Side-chain swaps in an antibody Fv against a YdhG-like domain-containing protein

The target was a YdhG-like domain-containing protein from Bacteroidota: MQKTKPKDIDEYISGFPKNIQDHLQEIRNTVKNAAPDATEAIKYDMPTFMLSGNLVHFAAFKNHIGFYPVPRNSDEFKEELSDFKGEKSTVQFSFDKPLPLDLIDRIVRYQVKKNLGK

The starting Fv was: VH: EVQLVESGGGLVQPGGSLRLSCAASGFTFDESFMNWVRQAPGKGLEWVGQIRHSGIGYTTHYAESVKGRFTISRDDSKNSLYLQMNSLKTEDTAVYYCARYFGPRDPFVAYWGQGTTVTVSS VL: DIVMTQTPLSLSVTPGQPASISCKSSQSLQDFDGENELNWVLQKPGQSPQRLIYEASKRDSGVPDRFSGSGSGTDFTLKISRVEAEDVGVYYCMQIYDPITFGQGTKLEIK

Folding the sequences together gives this model.
């Protein structure tokens, strides 16, 4: 391979099959709407949104999308996130189910408050 | 709780072959870059190679000292990492570590196994 | 291959005193987003290696504040503000830019 890291989120997304591209664009748009002041970047070889540092990351894998960070220890999210695979601050959204775009929106808004000190 | 457990080490003659395994648990293996790192007796750490995840096609990279002789593979359904070592030389004698080091979870958490010993001797 | 050069290779420190380890790379480790792809790893006697610092300056989970990393491009430093007995071991800088190489290691001992 001539390159190991995409330059931006558009290049990252273009490397996947169309159905996965559509999922990635849905997440990207949800993050933009929840964090309109965030800027896009590629960090750790994956789509990243920046707002006073790293805000959220996401990436496509064989059978799911990974999304981080997520507040698994928050009372607001604890029960909802318990149904999703992942580590302490990560979550996997399986391709065989609809993306939980409302949950993603709420997580991003939570992370915005955290990054801005509220 | 995170565990990385290497196995398959042992004594082998020069020119022989050996296959190492690494069993992973307690983290999302399928999102991780996985590495082999070795340490010869009394020496420093030497990276052997890396295999990346499905999101970038399971691409592999190798140190020059092992290219063409060693092959890294993984089985995400078994949370397992493998190192096939062929045409072994006495300078391959080392403790071999399995390490999660770079992937979408990096830089958040890195993990190392306890190591398995390979001795290449006549 | 990117060559990583550590100085000193050995360090003997009185408990409670600071320590500093330098690492130089043969090429810049800064990616196009400005992040430096440089880690610090500690191997305590008889143990597996453990990561201390990632992205040149960020402490890994559970690493005490007395450890700090700094630097950019080709020049990096690990500092221990107050050395404790549990800090003995060999410290490696490690580049993950293309794809991985280690420095020679710095052995830290208590006087």
């Amino acid at each position: 391979m001539q390159k190991t890291k995409p330059k931006d989120i558009d290049e990252y997304i273009s490397g996947f099959p169309k159905n996965i591209q559509d999922h990635l664009q849905e997440i990207r748009n949800t993050v933009k709407n929840a964090a309109p002041d965030a800027t896009e970047a590629i960090k750790y070889d994956m789509p990243t949104f920046m707002l006073s540092g790293n805000l959220v990351h996401f990436a496509a894998f064989k059978n799911h999308i990974g999304f981080y960070p997520v507040p698994r220890n928050s009372d607001e999210f604890k029960e909802e996130l318990s149904d999703f695979k992942g580590e302490k601050s990560t979550v996997q959204f399986s391709f065989d189910k609809p993306l939980p775009l409302d949950l993603i929106d709420r997580i991003v808004r939570y992370q915005v408050k955290k990054n801005l000190g509220k | 709780e995170v565990q990385l457990v290497e196995s398959g080490g042992g004594l082998v003659q020069p020119g022989g072959s050996l296959r190492l395994s690494c069993a992973a648990s307690g983290f999302t293996f399928d999102e991780s870059f996985m590495n082999w790192v070795r340490q010869a007796p009394g020496k420093g750490l030497e990276w052997v190679g890396q295999i990346r995840h499905s999101g970038i096609g399971y691409t592999t990279h190798y140190a020059e000292s092992v290219k063409g002789r060693f092959t890294i593979s993984r089985d995400d359904s078994k949370n397992s990492l493998y190192l096939q070592m062929n045409s072994l030389k006495t300078e391959d004698t080392a403790v071999y570590y399995c390490a999660r080091y770079f992937g979408p979870r990096d830089p958040f958490v890195a993990y190392w196994g306890q190591g398995t010993t390979v001795t290449v001797s006549s | 291959d990117i060559v990583m050069t550590q100085t000193p290779l050995s360090l003997s420190v009185t408990p409670g005193q600071p320590a500093s380890i330098s690492c130089k790379s043969s090429q810049s480790l800064q990616d196009f987003d400005g992040e430096n792809e440089l880690n610090w790893v500690l191997q305590k006697p008889g143990q597996s290696p453990q990561r201390l610092i990632y992205e040149a300056s960020k402490r890994d989970s559970g690493v005490p504040d007395r450890f700090s990393g700094s630097g950019s491009g080709t020049d990096f430093t690990l500092k221990i503000s107050r050395v404790e007995a549990e800090d003995v071991g060999v410290y490696y800088c490690m580049q993950i830019y293309d794809p991985i190489t280690f420095g020679q290691g710095t052995k830290l001992e208590i006087k």

The site spanned target strands carrying K43, M46, H57, H64, Y68 and Q92, along with loop residues including K5, Y44, D45, F61, K62 and E87. The heavy chain (HC) covered most of it, while the light chain (LC) set acidic side chains against target K5 and K43. Numbering runs sequentially along each chain, not by an antibody scheme. All structures here were modeled, and the changes in binding are estimates that have not been tested in the lab. Each mutant was built on and compared with the baseline, meaning the best design up to that point.

The first mutant combined HC F27→R and HC E31→H in CDR-H1, and predicted affinity fell sharply. HC E31 had rested against target F61 and hydrogen-bonded to H64 and Q92, whereas HC F27 only grazed target E87. The mutant could not be placed reliably, so its contacts are unknown. Histidine may be a poor substitute for a carboxylate that accepts hydrogen bonds, but removing the phenylalanine could also have unsettled the loop.

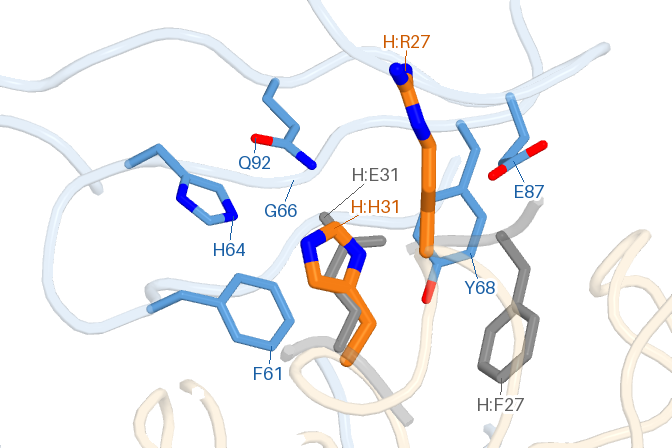
HC E31→H and HC F27→R near target F61, H64, E87 and Q92, with old side chains in gray, new ones in orange and target residues in blue. Only one of the repeated predictions is pictured each time, with dashes for its possible hydrogen bonds; the description keeps to bonds found in a majority of the models.

HC R105→H, in CDR-H3, left predicted affinity about where it was. Neither arginine nor histidine held a lasting contact with the target, so there was apparently little to lose or gain. The swap was not kept.

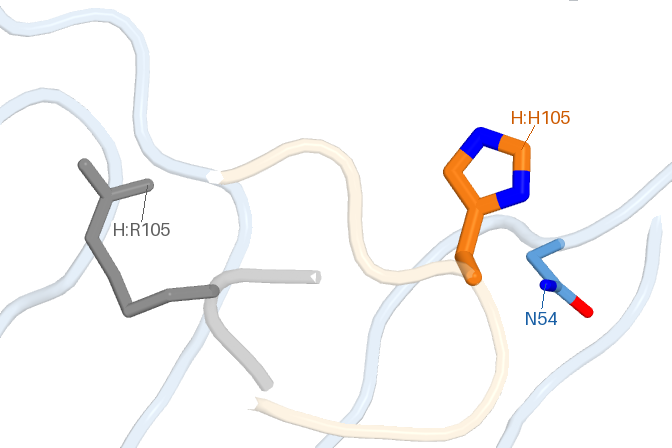
HC R105→H with target N54.

Pairing HC P104→Y in CDR-H3 with LC D33→I in CDR-L1 gave a poorer predicted binder. The proline had sat against target M46 and Y68, and the aspartate against target K43. The new binding geometry was uncertain. Trading a negative charge for a hydrocarbon beside a lysine is a plausible cost, though the effects of the two swaps could not be separated.

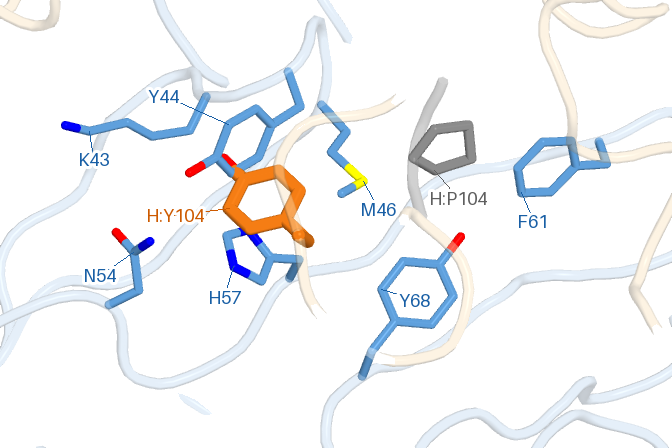
HC P104→Y overlaid on the baseline pose, among target Y44, M46, H57 and Y68.

With HC E31→V and HC P104→G, predicted affinity decreased steeply. No dependable pose emerged, but valine cannot make the glutamate's hydrogen bonds to target H64 and Q92. Glycine, meanwhile, removes the ring that met target M46 and Y68 and makes a loop more flexible. Either change could have contributed.

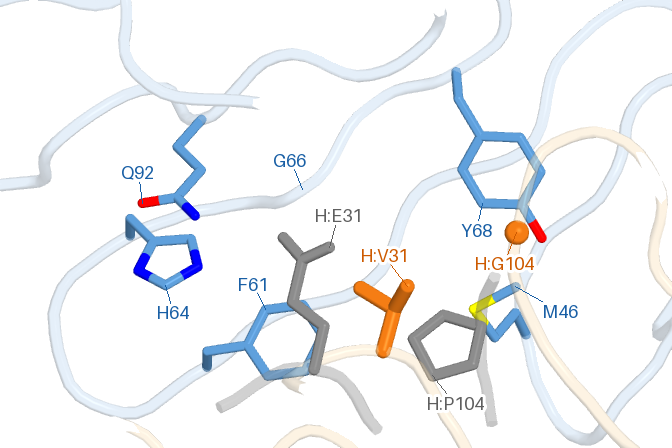
HC E31→V and HC P104→G with target M46, F61, H64, Y68 and Q92.

The mutant carrying HC D30→T in CDR-H1 and LC K58→V in CDR-L2 was a poorer predicted binder. HC D30 had only brushed target F61, H64 and Q92, and LC K58 had no regular partner. Those faint contacts do not explain the result, and the mutant's placement was too doubtful to add anything.

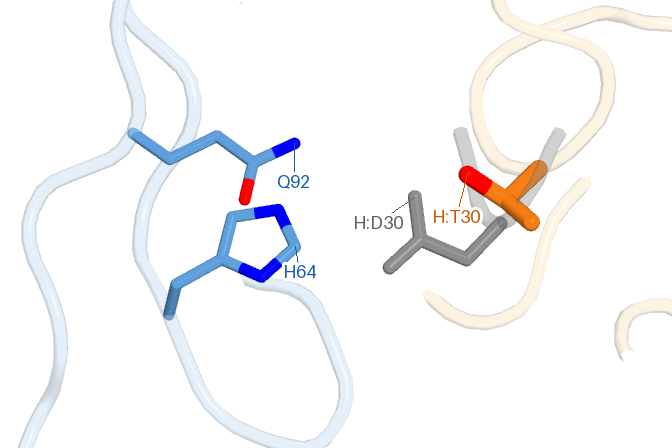
HC D30→T beside target H64 and Q92.

HC I56→Y, in CDR-H2, raised predicted affinity by a large margin and was carried forward. Isoleucine had scarcely reached target D45. Tyrosine lay against both P6 and D45 of the target and hydrogen-bonded to the D45 backbone. Aromatic rings pair well with proline, and the hydroxyl adds a polar anchor, which probably explains the fit. Elsewhere, HC D30 gained a hydrogen bond to target Q92, while HC R52 lost its salt bridge to target D45 and LC E35 lost its packing against target K43.

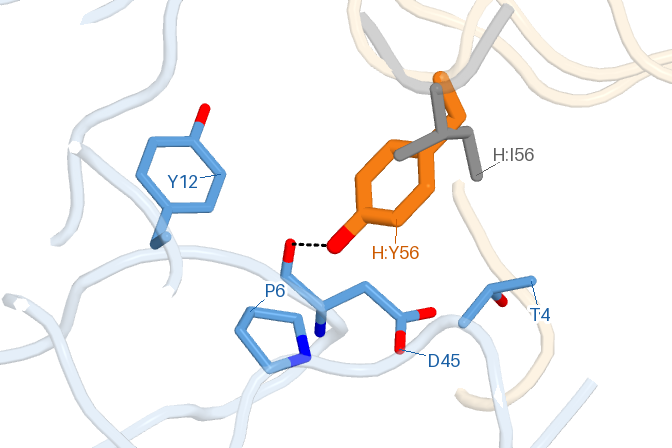
HC I56→Y with target T4, P6, Y12 and D45.

On this new baseline, HC H53→L in CDR-H2 plus LC Y97→F in CDR-L3 made a much poorer predicted binder. Leucine touched target F61 as histidine had, and neither residue at LC 97 engaged the target consistently. However, the Fv shifted. It recovered the HC R52 salt bridge and added contacts with target Y12 and H57, but HC T28 left target G86 and HC D30 lost its bond to target Q92. The disturbance to CDR-H1 may have outweighed the gains.

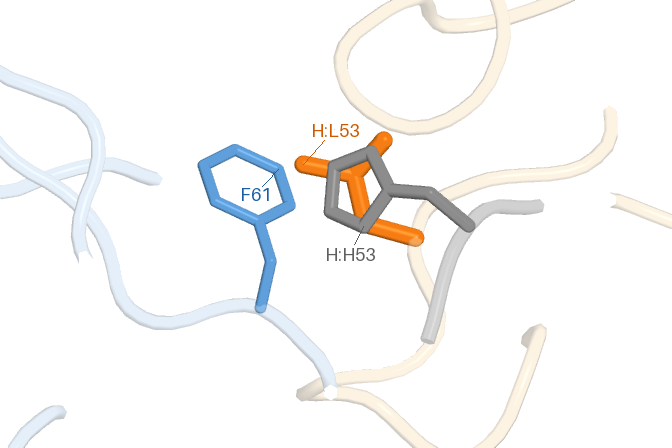
HC H53→L beside target F61.

HC H53→W together with HC F108→V, in CDR-H3, sent predicted affinity far down. In the baseline, these positions leaned on target F61 and M46, respectively, but the mutant had no trustworthy pose to compare. Tryptophan might have crowded the first spot, or valine might have fallen short of the second.

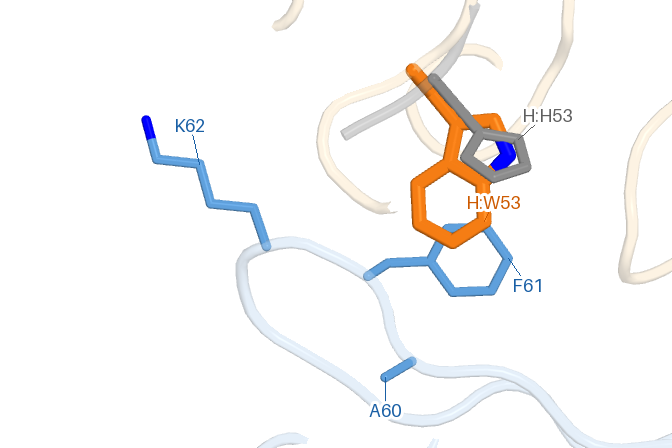
HC H53→W overlaid on the baseline pose, near target A60, F61 and K62.

The single swap HC D30→H caused a large decrease in predicted affinity. Histidine settled against target H64, and the aspartate's hydrogen bond to target Q92 disappeared. Its neighbors suffered too, as HC E31 lost its own bond to Q92 and HC T28 came off target G86. This suggests that the small acid supported a polar network that a new ring contact could not replace.

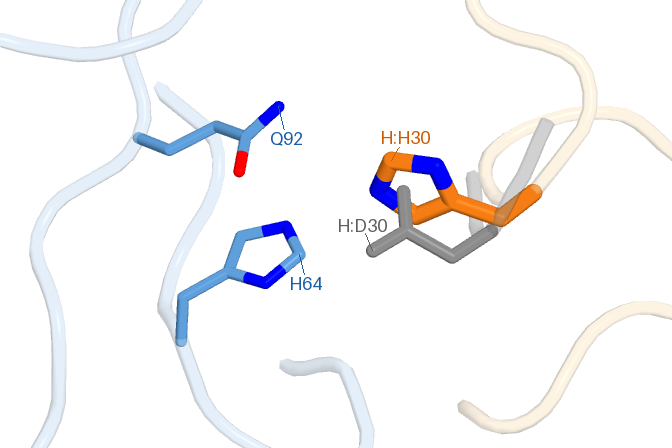
HC D30→H with target H64 and Q92.

When HC F33→Y in CDR-H1 was combined with LC F32→K in CDR-L1, predicted affinity increased, and both swaps joined the baseline. HC F33 had been at the edge of contact with target D45, whereas tyrosine packed against it and formed a hydrogen bond. LC 32 stayed peripheral, skimming target K5 and K7 as phenylalanine and target I42 as lysine. A hydroxyl offered to an aspartate is the more visible explanation, but neither swap was tried alone.

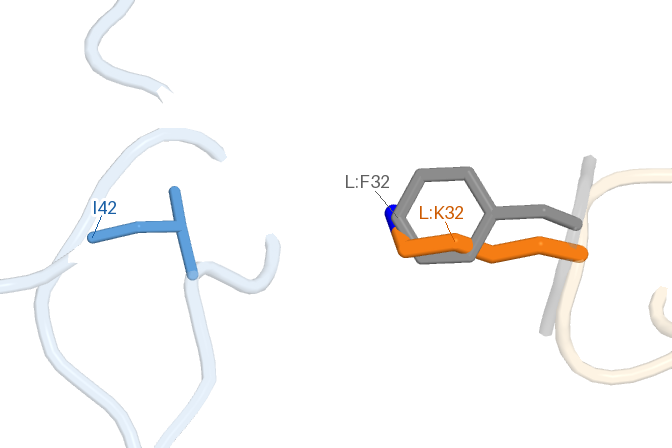
LC F32→K near target I42.

HC Y56→V with HC R105→G produced a far poorer predicted binder. By now the tyrosine covered target Q2, T4, P6 and D45, while still bonding to the D45 backbone. Valine managed only glancing contact with target Q2 and K3. At HC 105, an unengaged arginine became a glycine that just reached target Y68. Losing the tyrosine was the likelier cause, although a looser CDR-H3 may have added to it.

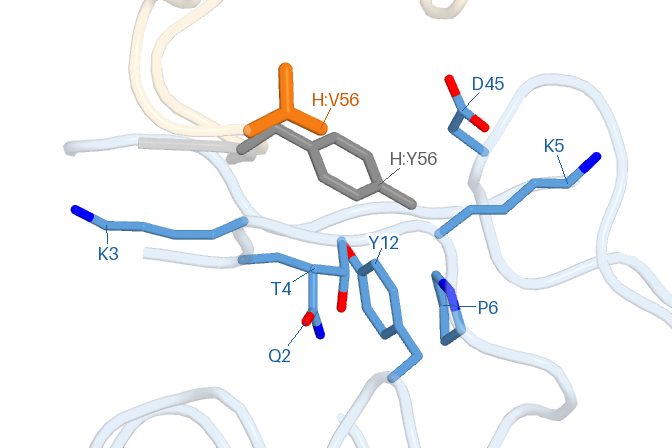
HC Y56→V with target Q2, K3, T4, P6 and D45.

After HC T28→L in CDR-H1 and HC P104→W, predicted affinity was essentially unchanged, and neither was kept. Leucine preserved the contacts with target G86 and E87 and the backbone hydrogen bond to E87, but lacked the bond made by threonine's side chain. Where proline had met only target Y68, tryptophan also reached H57, P69, S89 and T90, and HC F102 picked up target M46. A gain and a loss may have canceled, or the wider contact may simply have been worth little.

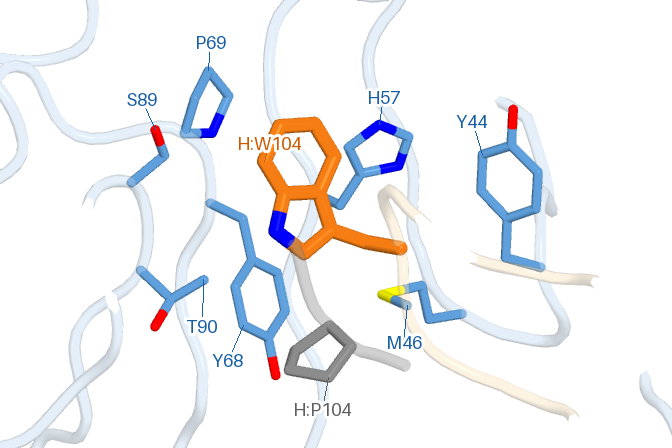
HC P104→W among target H57, Y68, P69, S89 and T90.

Two CDR-H2 swaps, HC H53→I and HC Y56→I, lowered predicted affinity greatly. HC I53 still met target F61, but HC I56 held none of the tyrosine's contacts. The Fv moved, gaining a salt bridge from LC D31 to target K43 while losing the HC D30 bond to target Q92 and the HC E31 contact with target Y68. Undoing the earlier tyrosine swap could account for much of this, leaving the share of HC 53 unclear.

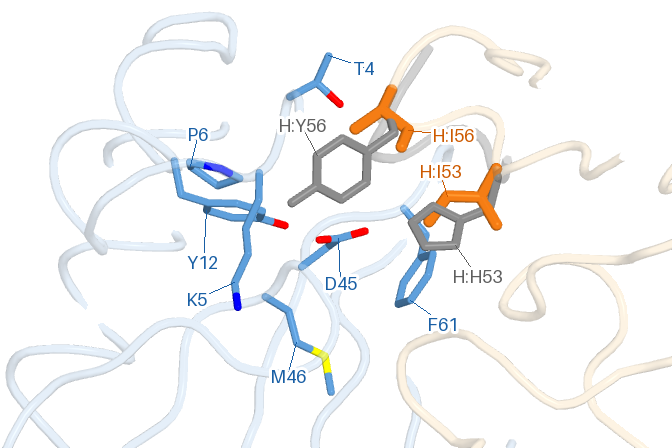
HC Y56→I and HC H53→I with target T4, P6, D45 and F61.

HC S54→M, alone in CDR-H2, gave a much poorer predicted binder. Serine had both touched target K62 and hydrogen-bonded to its backbone, and methionine kept only the touch. The bond between HC D30 and target Q92 also went. A new contact from HC P104 to target Y44 and a salt bridge from LC D31 to target K43 did not compensate. A short hydroxyl side chain seems to suit this close approach to the backbone better than a long nonpolar one.

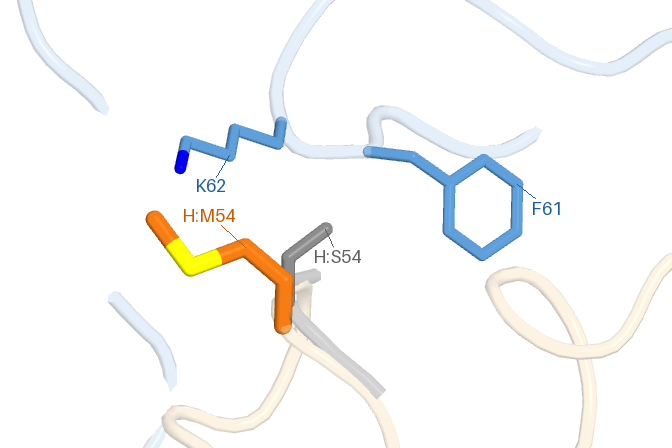
HC S54→M beside target F61 and K62.

With HC P104→F and HC R105→F side by side in CDR-H3, predicted affinity rose, and the pair was carried forward. HC 104 switched from target Y68 to Y44, while the previously idle HC 105 nestled against target Y44, M46, H57 and Y68. Phenyl rings are a natural match for such an aromatic and methionine-rich patch, and covering it apparently outweighed the loss of a salt bridge between LC D33 and target K43. The credit belongs to the pair, since neither phenylalanine was tested separately.

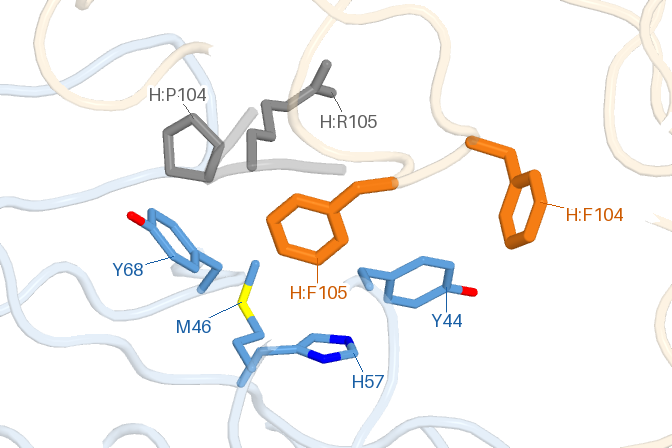
HC R105→F and HC P104→F with target Y44, M46, H57 and Y68.

HC H53→N and HC G55→A, both in CDR-H2, brought a steep fall in predicted affinity. Asparagine stayed against target F61. Glycine had lightly contacted target M1, F16, A60 and F61, whereas alanine pressed on F61 and made a backbone-to-backbone hydrogen bond with target Q2. The contacts do not account for the fall. The loop may need glycine's backbone freedom, histidine's ring, or both.

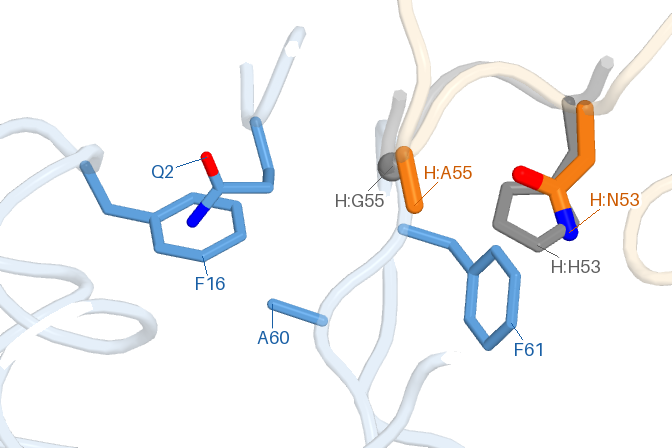
HC G55→A and HC H53→N near target Q2, F16, A60 and F61.

The best design overall carried HC F33→Y, HC I56→Y, HC P104→F, HC R105→F and LC F32→K, and was a far better predicted binder than the start. Its sequence was: VH: EVQLVESGGGLVQPGGSLRLSCAASGFTFDESYMNWVRQAPGKGLEWVGQIRHSGYGYTTHYAESVKGRFTISRDDSKNSLYLQMNSLKTEDTAVYYCARYFGFFDPFVAYWGQGTTVTVSS VL: DIVMTQTPLSLSVTPGQPASISCKSSQSLQDKDGENELNWVLQKPGQSPQRLIYEASKRDSGVPDRFSGSGSGTDFTLKISRVEAEDVGVYYCMQIYDPITFGQGTKLEIK

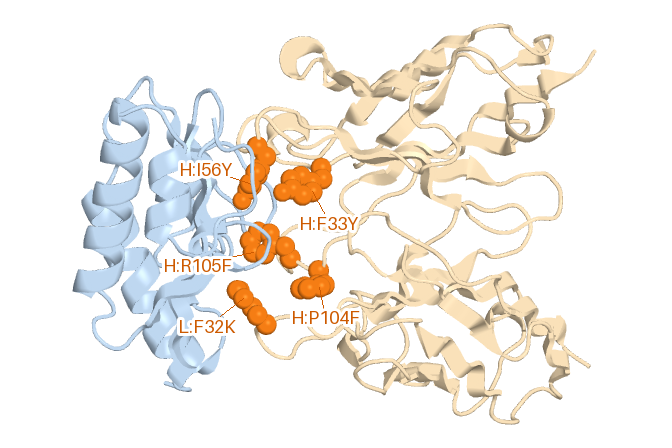
The whole final complex, with the target in pale blue, the Fv in pale orange and the side chains that differ from the start as orange spheres.

For this target, the predictions favored a heavy-chain interface that joined aromatic packing to well-placed hydrogen bonds. The clearest preference was for tyrosine at HC 56, against target P6 and D45. Phenylalanines at HC 104 and 105 were favored as a pair over target Y44, M46, H57 and Y68, and so was tyrosine at HC 33, bonding to target D45, in company with LC K32. On the polar side, the models favored keeping the acids HC D30 and E31 facing target Q92 and H64, and the small HC S54 at the target K62 backbone. HC T28 and R100 held target E87, HC F108 lay against target Y68 and E87, and LC D33 stayed beside target K43.

The predictions argued most directly against histidine at HC 30, methionine at HC 54 and branched aliphatic residues at HC 56. Histidine also looked safest at HC 53, against target F61, because every mutant that replaced it fared much worse, though each carried a second swap. Extra contact alone was an unreliable guide, particularly when it came at the cost of a hydrogen bond from CDR-H1 or CDR-H2.